# Reading a minibinder interface with excisionase

A glutamate stands out from a helix of excisionase, a protein from Pseudomonadota, placing a negative charge right beside a patch of leucines. This surface is the target for a minibinder of 79 residues.

Target sequence: MKNDYSIKNEVPAQSTLLSTRYVRLKLFSELTGYSVKALQRKIEDGIWREGQEYLRGPDGRILVDVLGYDKWVQS

Starting binder: DEDDDDDERLIIAILRELRRRFGFRFFRQFPPSEILYKLYLVVRQPDPEAAARRLFRAARESPAAFRAFQRELERELAQ

The predicted pose of the binder on its target:
């Protein structure tokens, strides 16, 4: 008999998915020490590419892909 | 969306305090995703300010203590 519908209170996993991979440019600047201008130049100059190091959000703002950044640093 | 913005503002405040206390040398020891995950755990605690103070104490003690503190935060949220 299957009656195991208990709900575990594992809130951190959902917050992690929303917040640890895709971060707004300002937060990434605070996290790494790059200025916002320096990050914008990497995007404008084609050093970072959409779908690799960043995405554009629904409001048109940049979201940095922290995993894409890690790959870029190692390349 | 508004709730995520409040969490982000608090995360930025904690990041600025970490930077003020320990400099960017501290951040170079850890991947950005690891630091960020810990801060999301902190802001989800019942008392985020107290959790942040505990995080700062762990960071002052050692890089190993800072890494280990994550497990304490996870346990407290899981019960």
């Amino acid at each position: 008999m299957k009656n195991d519908y208990s709900i575990k209170n594992e809130v951190p996993a959902q917050s992690t998915l929303l917040s640890t991979r895709y971060v707004r440019l300002k937060l990434f600047s605070e996290l790494t020490g790059y200025s916002v201008k320096a990050l914008q130049r990497k995007i404008e100059d084609g050093i970072w590419r959409e779908g690799q190091e960043y995405l554009r959000g629904p409001d048109g703002r940049i979201l940095v892909d922290v995993l894409g950044y890690d790959k870029w640093v190692q390349s | 969306d508004e709730d995520d913005d409040d969490d982000e503002r608090l995360i930025i405040a904690i990041l600025r305090e970490l930077r003020r206390r320990f400099g960017f040398r501290f951040f170079r020891q850890f991947p950005p995703s690891e630091i960020l995950y810990k801060l999301y755990l902190v802001v989800r605690q019942p008392d985020p300010e107290a959790a942040a103070r505990r995080l700062f104490r762990a960071a002052r003690e050692s890089p190993a203590a800072f890494r280990a503190f994550q497990r304490e935060l996870e346990r407290e949220l899981a019960q």

All structures and binding outcomes here come from computation, and none has been measured.

In the starting model, binder helix 1 forms salt bridges from Arg16 and Arg19 to that glutamate, target Glu30, and from Glu8 to target Arg24. Binder helix 3 lies against target Thr20, Leu31 and Tyr69. Each variant is made from the best design so far, called the reference, and compared with it.

## 1. Y40K

What happens when Tyr40, in binder helix 3, becomes a flexible, positively charged lysine?

Result: Predicted binding is stronger, and Y40K enters the reference. The tyrosine rests on target Thr20, whereas the lysine lies against target Leu18 and hydrogen bonds to the backbone of target Ser19. The pose also shifts, bringing binder Leu36 onto target Leu31 and binder Tyr37 onto target Leu18. The gain may reflect this reseating as much as the lysine itself.

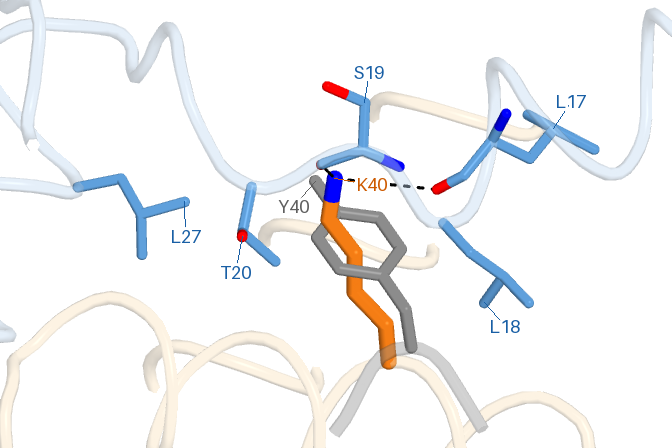
Y40K is shown with the old side chain in gray, the new one in orange, and target Leu17, Leu18, Ser19, Thr20 and Leu27 in blue. Throughout, dashed lines are the polar contacts of just the one model drawn; the text counts only contacts that most of the models share.

## 2. S33N

How does the design respond to a larger polar residue, asparagine, in place of Ser33 in binder helix 3?

Result: The variant ranks about the same, so the reference stands. Serine only grazes target Thr20 and Val66, and asparagine sits more fully against both. Meanwhile, binder Pro32 loses contact with target Thr32, and binder Arg16 is no longer near the like charge of target Lys26. These small changes appear to balance out.

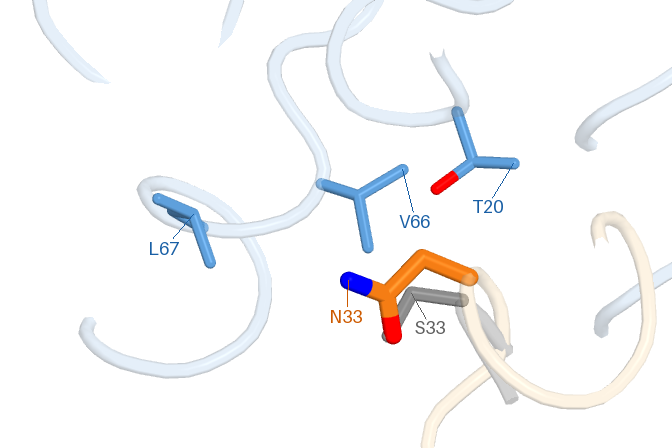
S33N is shown with target Thr20, Val66 and Leu67.

## 3. R9E

Does reversing the charge of Arg9, in binder helix 1, alter the prediction?

Result: Predicted binding is essentially unchanged, and Arg9 stays. Neither arginine nor glutamate keeps a steady contact with the target here, which probably explains why the sign of the charge matters so little.

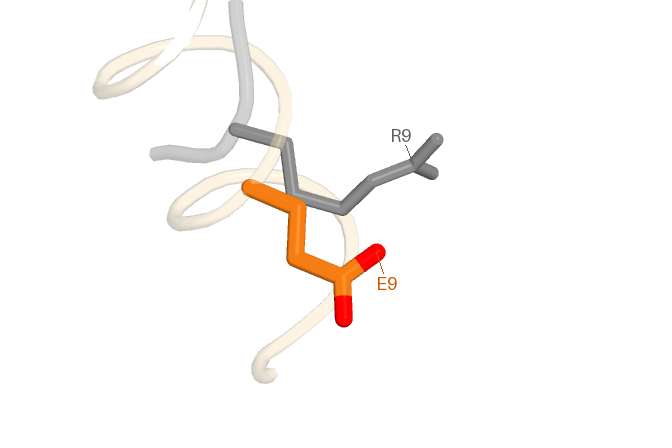
R9E is shown with no target residue close enough to draw.

## 4. E8R

What follows from the opposite reversal next door, turning binder Glu8 into arginine?

Result: The mutation is computed to be unfavorable and is dropped. Glu8 forms a salt bridge with target Arg24 and leans on target Leu27. The variant has no reliable bound model, so its contacts cannot be read. A likely cause is that an attraction to target Arg24 becomes a repulsion.

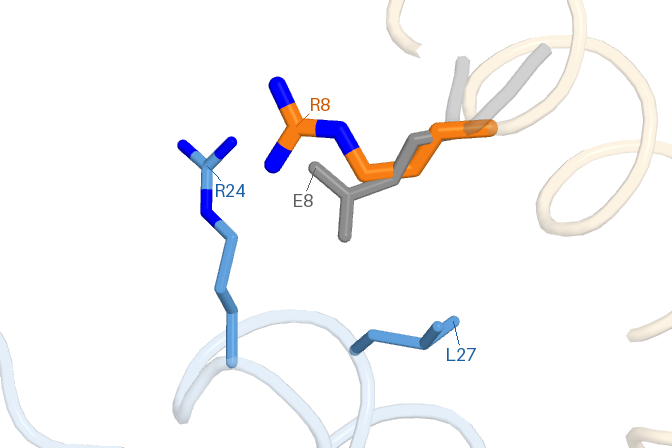
E8R is shown with target Arg24 and Leu27.

## 5. R16F

How does an uncharged aromatic ring fare in place of Arg16, in binder helix 1?

Result: Predicted binding is much weaker, and Arg16 is retained. The arginine lies against target Glu30 and pairs with its charge, although it is also near the positive target Lys26. With phenylalanine, the binder cannot be placed with confidence. The ring would remove both the repulsion and the salt bridge, which suggests that the bridge is worth more than the repulsion costs.

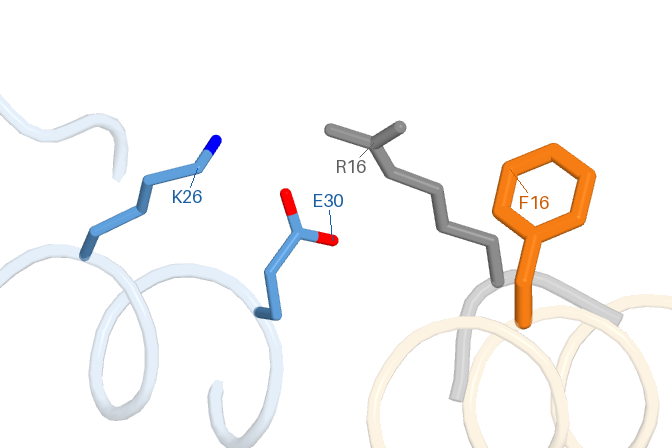
R16F is shown with target Lys26 and Glu30.

## 6. S33T

Threonine keeps the hydroxyl of binder Ser33 and adds a methyl group. What is the effect?

Result: The ranking hardly moves, and serine remains. Threonine turns a light touch on target Thr20 and Val66 into closer packing. Binder Ile12 gains contact with target Lys26, but binder Pro32 comes away from target Thr32 and Tyr69. As with asparagine, extra packing here may be offset at the neighboring position.

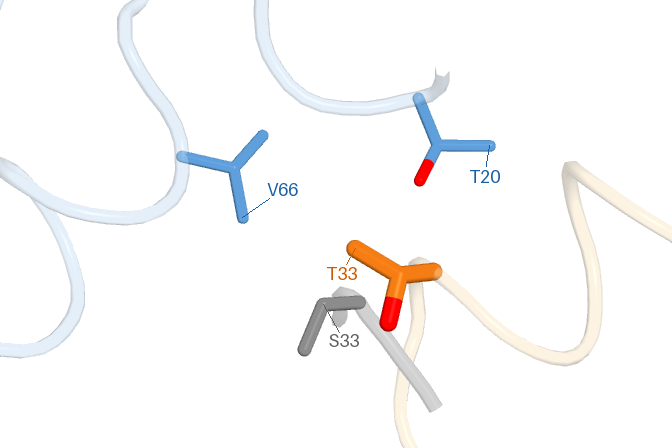
S33T is shown with target Thr20 and Val66.

## 7. D5W+L36M

What if binder Asp5 in helix 1 becomes tryptophan while Leu36 in helix 3 becomes methionine?

Result: The variant ranks lower, and neither mutation is kept. In the reference, Asp5 makes a salt bridge with target Arg24, and Leu36 nestles among target Thr20, Val23, Leu27 and Leu31. The variant gives no dependable pose. Losing the charge pair or reshaping the hydrophobic contact could each be responsible, and this variant alone cannot separate them.

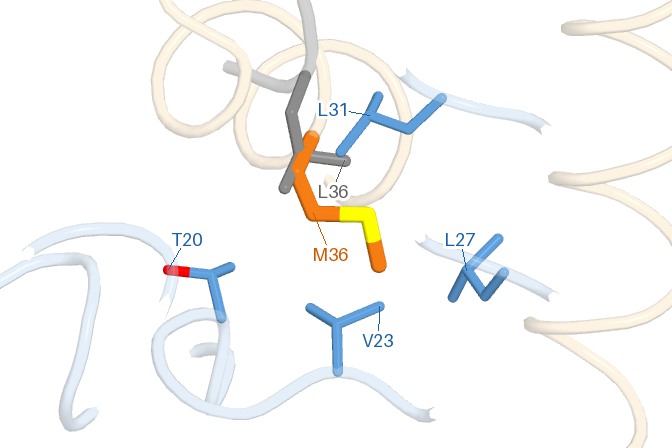
The L36M mutation of this pair is shown with target Thr20, Val23, Leu27 and Leu31.

## 8. L36M

What does methionine at binder position 36 do when Asp5 is left in place?

Result: Predicted binding is weaker, so Leu36 stays. Again the bound arrangement is uncertain. Methionine is hydrophobic but unbranched and flexible, and it may fit the patch around target Leu27 and Leu31 less snugly than leucine. L36M is thus enough to cause a loss, while the effect of D5W alone remains unknown.

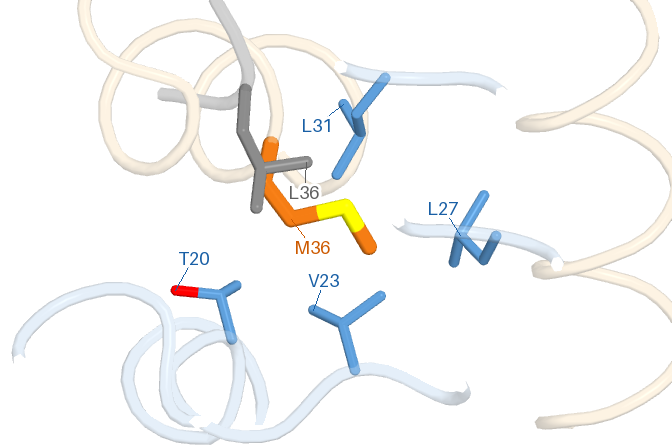
L36M is shown with target Thr20, Val23, Leu27 and Leu31.

## 9. F24M+L36R

How does the binder fare with methionine for Phe24 in helix 2 and arginine for Leu36?

Result: The pair is computed to be strongly unfavorable and is discarded. Phe24 ordinarily covers target Gly33, and Leu36 occupies the target's largely nonpolar patch. No trustworthy pose emerges for the replacements. Burying a charge in that patch is a plausible penalty, although F24M may contribute as well.

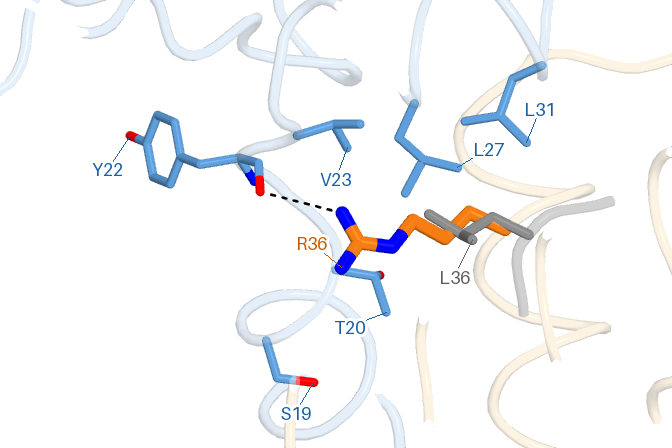
L36R is shown with target Ser19, Thr20, Tyr22, Val23, Leu27 and Leu31.

## 10. E8Q+R19P

What comes of replacing Glu8 with glutamine and Arg19 with proline, both in binder helix 1?

Result: This variant ranks far lower, leaving the reference as it is. Glu8 pairs with target Arg24, while Arg19 engages target Glu30 through a salt bridge and a hydrogen bond to its backbone. The new complex is too uncertain to describe. Neither replacement can form a salt bridge, and proline may also distort the helix, but the loss cannot be assigned to either mutation.

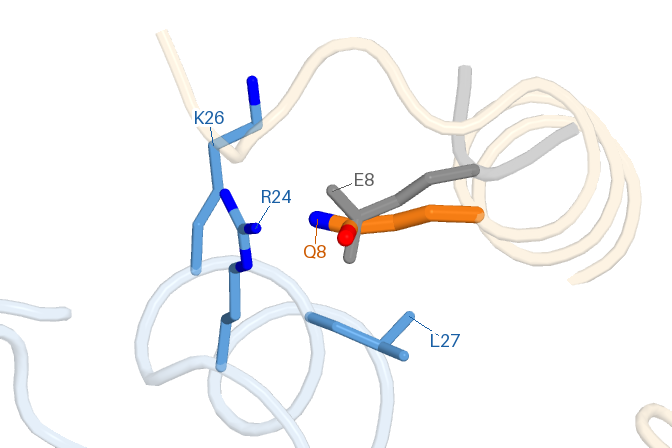
E8Q is shown with target Arg24, Lys26 and Leu27.

## 11. D1S+P32A

Suppose the binder's terminal Asp1 becomes serine and Pro32 in helix 3 becomes alanine. How does the prediction respond?

Result: The combination is computed to be favorable, and both mutations join the reference. Position 1 has no lasting target contact in either form. Pro32 sits against target Thr32 and Tyr69, whereas Ala32 meets target Leu31 and Tyr69 and hydrogen bonds through its backbone to target Asp70. Binder Ser33 also gains backbone and side-chain hydrogen bonds to that aspartate, though binder Leu36 leaves target Leu31 and binder Lys40 leaves target Leu18.

Alanine has the backbone NH that proline lacks, which offers an explanation, but neither mutation is tested alone.

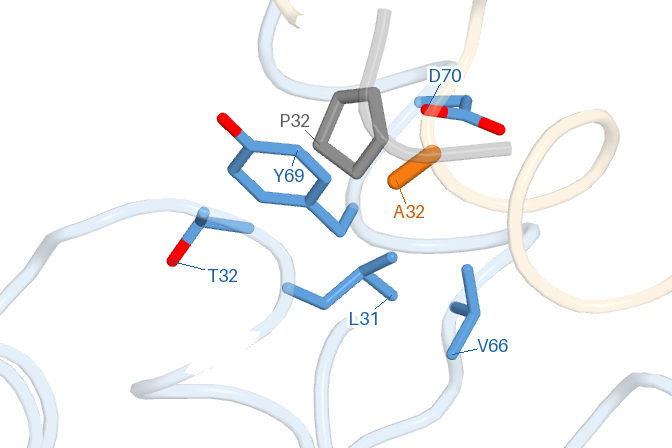
P32A is shown with target Leu31, Thr32, Val66, Tyr69 and Asp70.

## 12. D5E

Does it matter if binder Asp5 is lengthened to glutamate, keeping its charge?

Result: Predicted binding stays about level, and Asp5 is kept. Its salt bridge with target Arg24 dwindles to a glancing contact, and binder Phe24 loses contact with target Thr32. This bridge seems dispensable, perhaps because binder Glu8 also pairs with the same arginine.

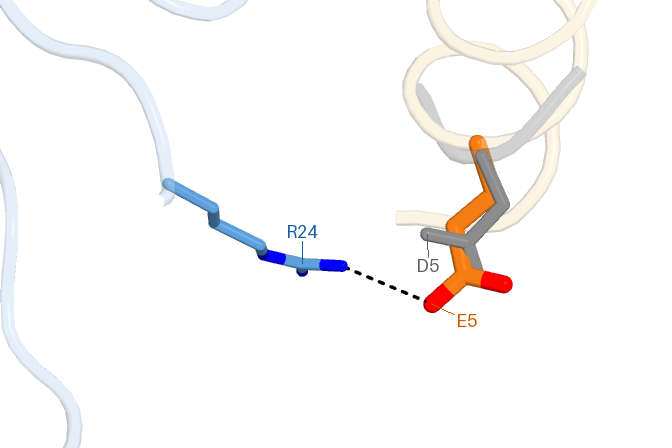
D5E is shown with target Arg24, the old binder laid onto the new pose.

## 13. D3I

What is the effect of a hydrophobic isoleucine replacing Asp3 in the binder's opening loop?

Result: The variant ranks higher and becomes the reference. Aspartate has no steady partner, while isoleucine brushes target Val23, Arg24 and Leu27. Binder Phe24 loses its contact with target Thr32. A nonpolar group may suit the edge of the hydrophobic patch, but such faint contacts do not fully explain the gain.

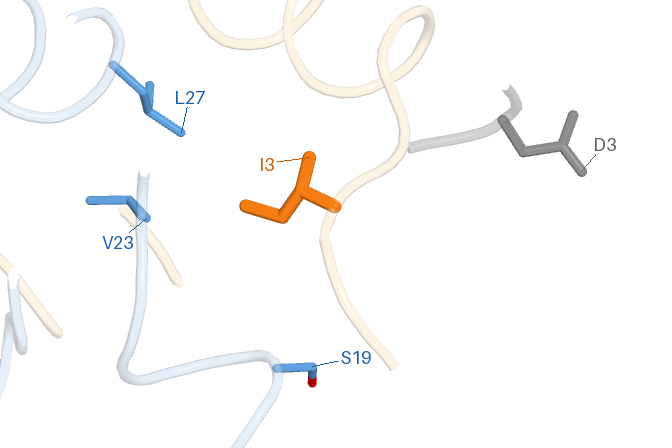
D3I is shown with target Ser19, Val23 and Leu27, the old binder laid onto the new pose.

## 14. F69L

What happens when Phe69, in binder helix 5, shrinks to leucine?

Result: The mutation is computed to be roughly neutral and is not carried forward. Neither side chain engages the target consistently, and leucine presumably preserves enough hydrophobic character for any role within the binder.

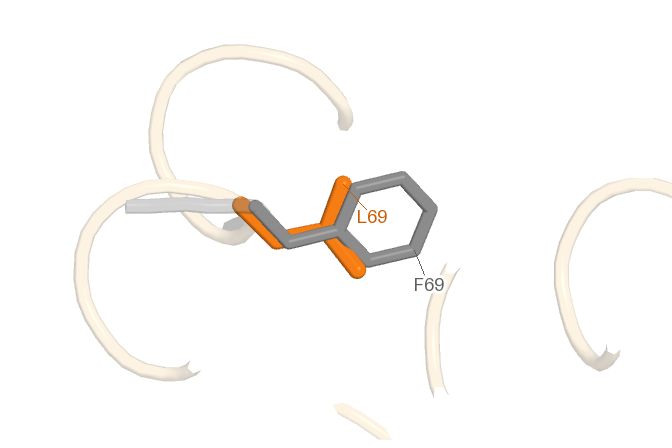
F69L is shown with no target residue near enough to draw.

## 15. F27Y+K40M

How does the binder respond to tyrosine for Phe27 in helix 2, together with methionine for Lys40?

Result: The pair ranks about level with the reference, and neither is adopted. Phe27 skims target Leu31, and tyrosine adds only a light touch on target Glu30. Lys40 by now just reaches target Thr20, against which methionine settles more closely. Either both effects are small or they cancel.

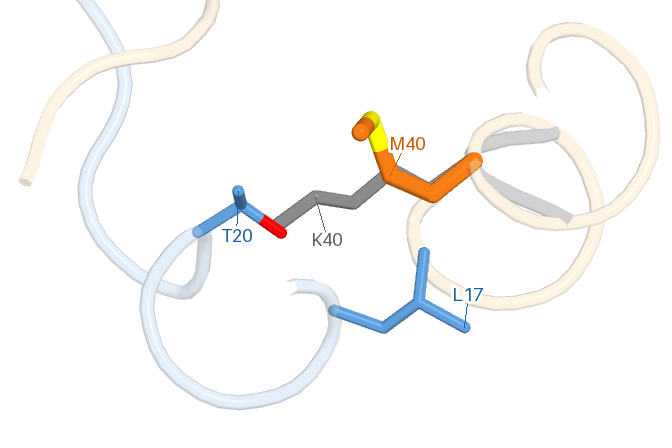
K40M is shown with target Leu17 and Thr20, the old binder laid onto the new pose.

## 16. A32L

What does a larger hydrophobic side chain, leucine, do in place of binder Ala32?

Result: Predicted binding is far weaker, so alanine stays. Leucine preserves the contact with target Tyr69 and the backbone hydrogen bond to target Asp70, but it meets target Phe28 instead of Leu31. Binder Ile35 also loses its hold on target Leu31. The added bulk probably wedges this part of helix 3 away from that leucine.

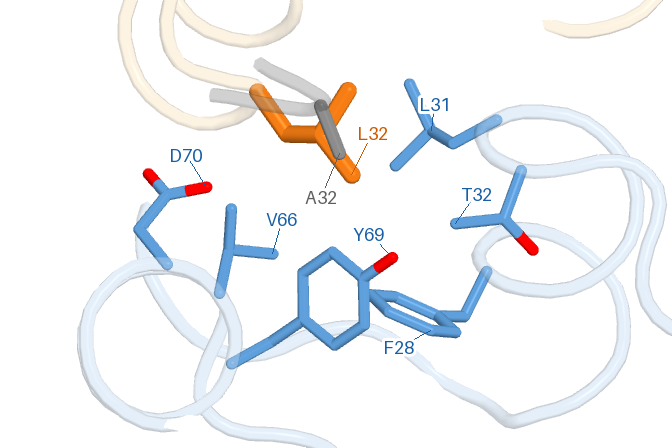
A32L is shown with target Phe28, Leu31, Thr32, Val66, Tyr69 and Asp70.

## 17. E8D

Does it matter if binder Glu8 is shortened to aspartate, keeping its charge?

Result: The mutation is computed to be highly unfavorable and is rejected. Aspartate loses the salt bridge with target Arg24 and scarcely reaches target Leu27. Taken with E8R, this suggests that the position needs both a negative charge and the length to deliver it.

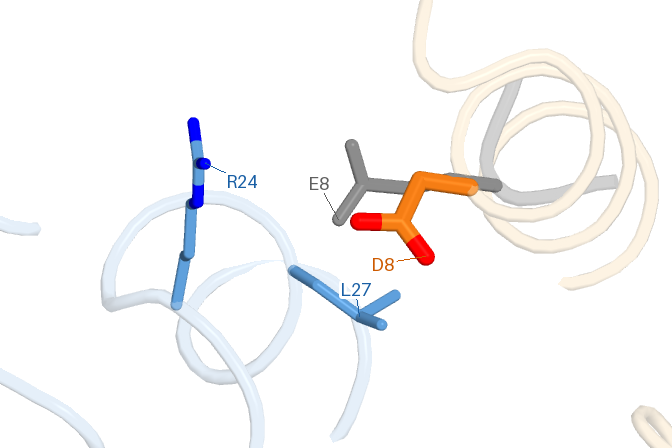
E8D is shown with target Arg24 and Leu27.

## 18. L10Q

How does polar glutamine fare in place of Leu10, in binder helix 1?

Result: There is no appreciable change in predicted binding, and Leu10 remains. Neither residue holds a contact with the target. Like position 9, this one appears to lie off the binding face of the helix.

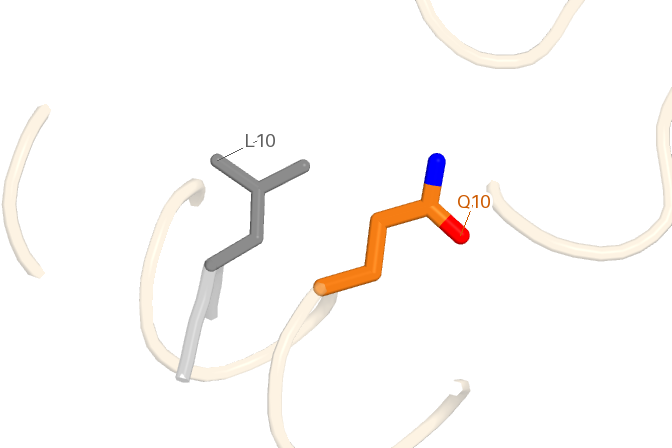
L10Q is shown with no target residue within drawing distance.

## 19. K40Y

What happens if binder Lys40 returns to tyrosine, now that D1S, D3I and P32A are present?

Result: Predicted binding is stronger, and the mutation is kept. Lysine makes only marginal contact with target Thr20, while tyrosine spreads across target Thr16, Ser19 and Thr20. Binder Ile3 and Leu36 gain packing against target Thr20, and binder Tyr37 against target Thr16, although Leu36 gives up target Val23.

This reverses the preference seen in variant 1. Lysine no longer makes the contacts it gained there, and tyrosine covers more of the target than it does in the starting design. The intervening mutations have probably changed how helix 3 sits, and with it which residue fits best.

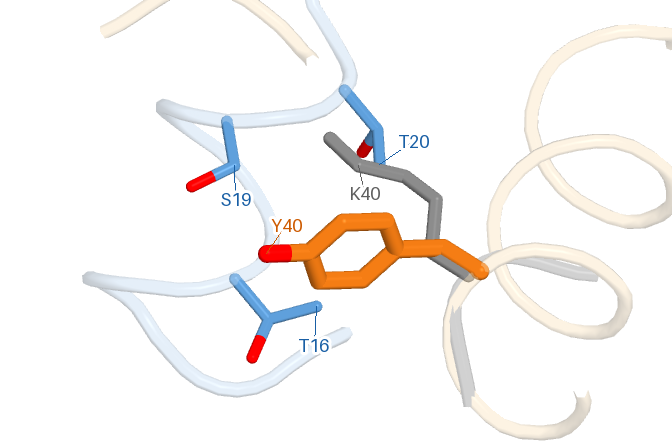
K40Y is shown with target Thr16, Ser19 and Thr20, the old binder laid onto the new pose.

## What the target asks of a binder

The best design overall is variant 19, which carries D1S+D3I+P32A relative to the start and ranks far higher in predicted binding.

Final binder: SEIDDDDERLIIAILRELRRRFGFRFFRQFPASEILYKLYLVVRQPDPEAAARRLFRAARESPAAFRAFQRELERELAQ

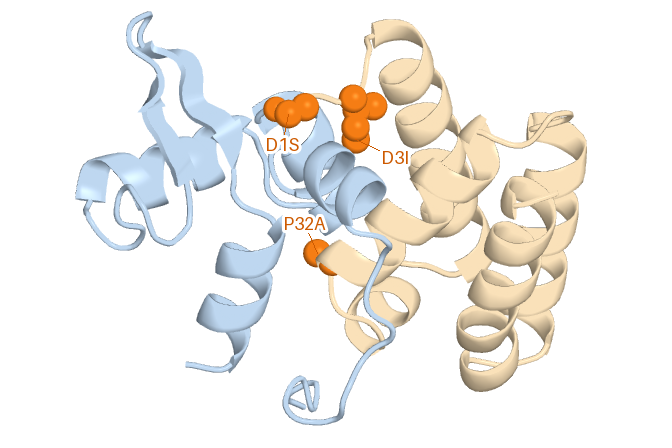
The final complex is shown with the target in pale blue, the binder in pale orange, and side chains that differ from the start as orange spheres.

Along binder helix 1, the predictions favor complementary charges with sufficient reach: glutamate at position 8 for target Arg24, and arginine at 16 for target Glu30. Binder Arg19 also pairs with that glutamate, though its contribution is not isolated. Between these charges, binder Ile12 and Leu15 supply nonpolar packing along the target helix bearing Leu27 and Leu31.

Along binder helix 3, they favor a small residue at position 32, with a backbone NH that can join binder Ser33 in bonding to target Asp70. Branched hydrophobic residues at binder positions 35 and 36 cover target Leu31. Isoleucine at 3 and tyrosine at 40 extend the packing around target Thr20, although the preference at 40 depends on the rest of the design.

Binder positions 9, 10 and 69 are indifferent to the substitutions tried, and positions 5 and 33 tolerate conservative ones. The predictions argue against shortening or reversing the acid at binder position 8, trading the charge at 16 for an aromatic ring, crowding position 32, and replacing the leucine at 36 with methionine or, probably, a charged residue.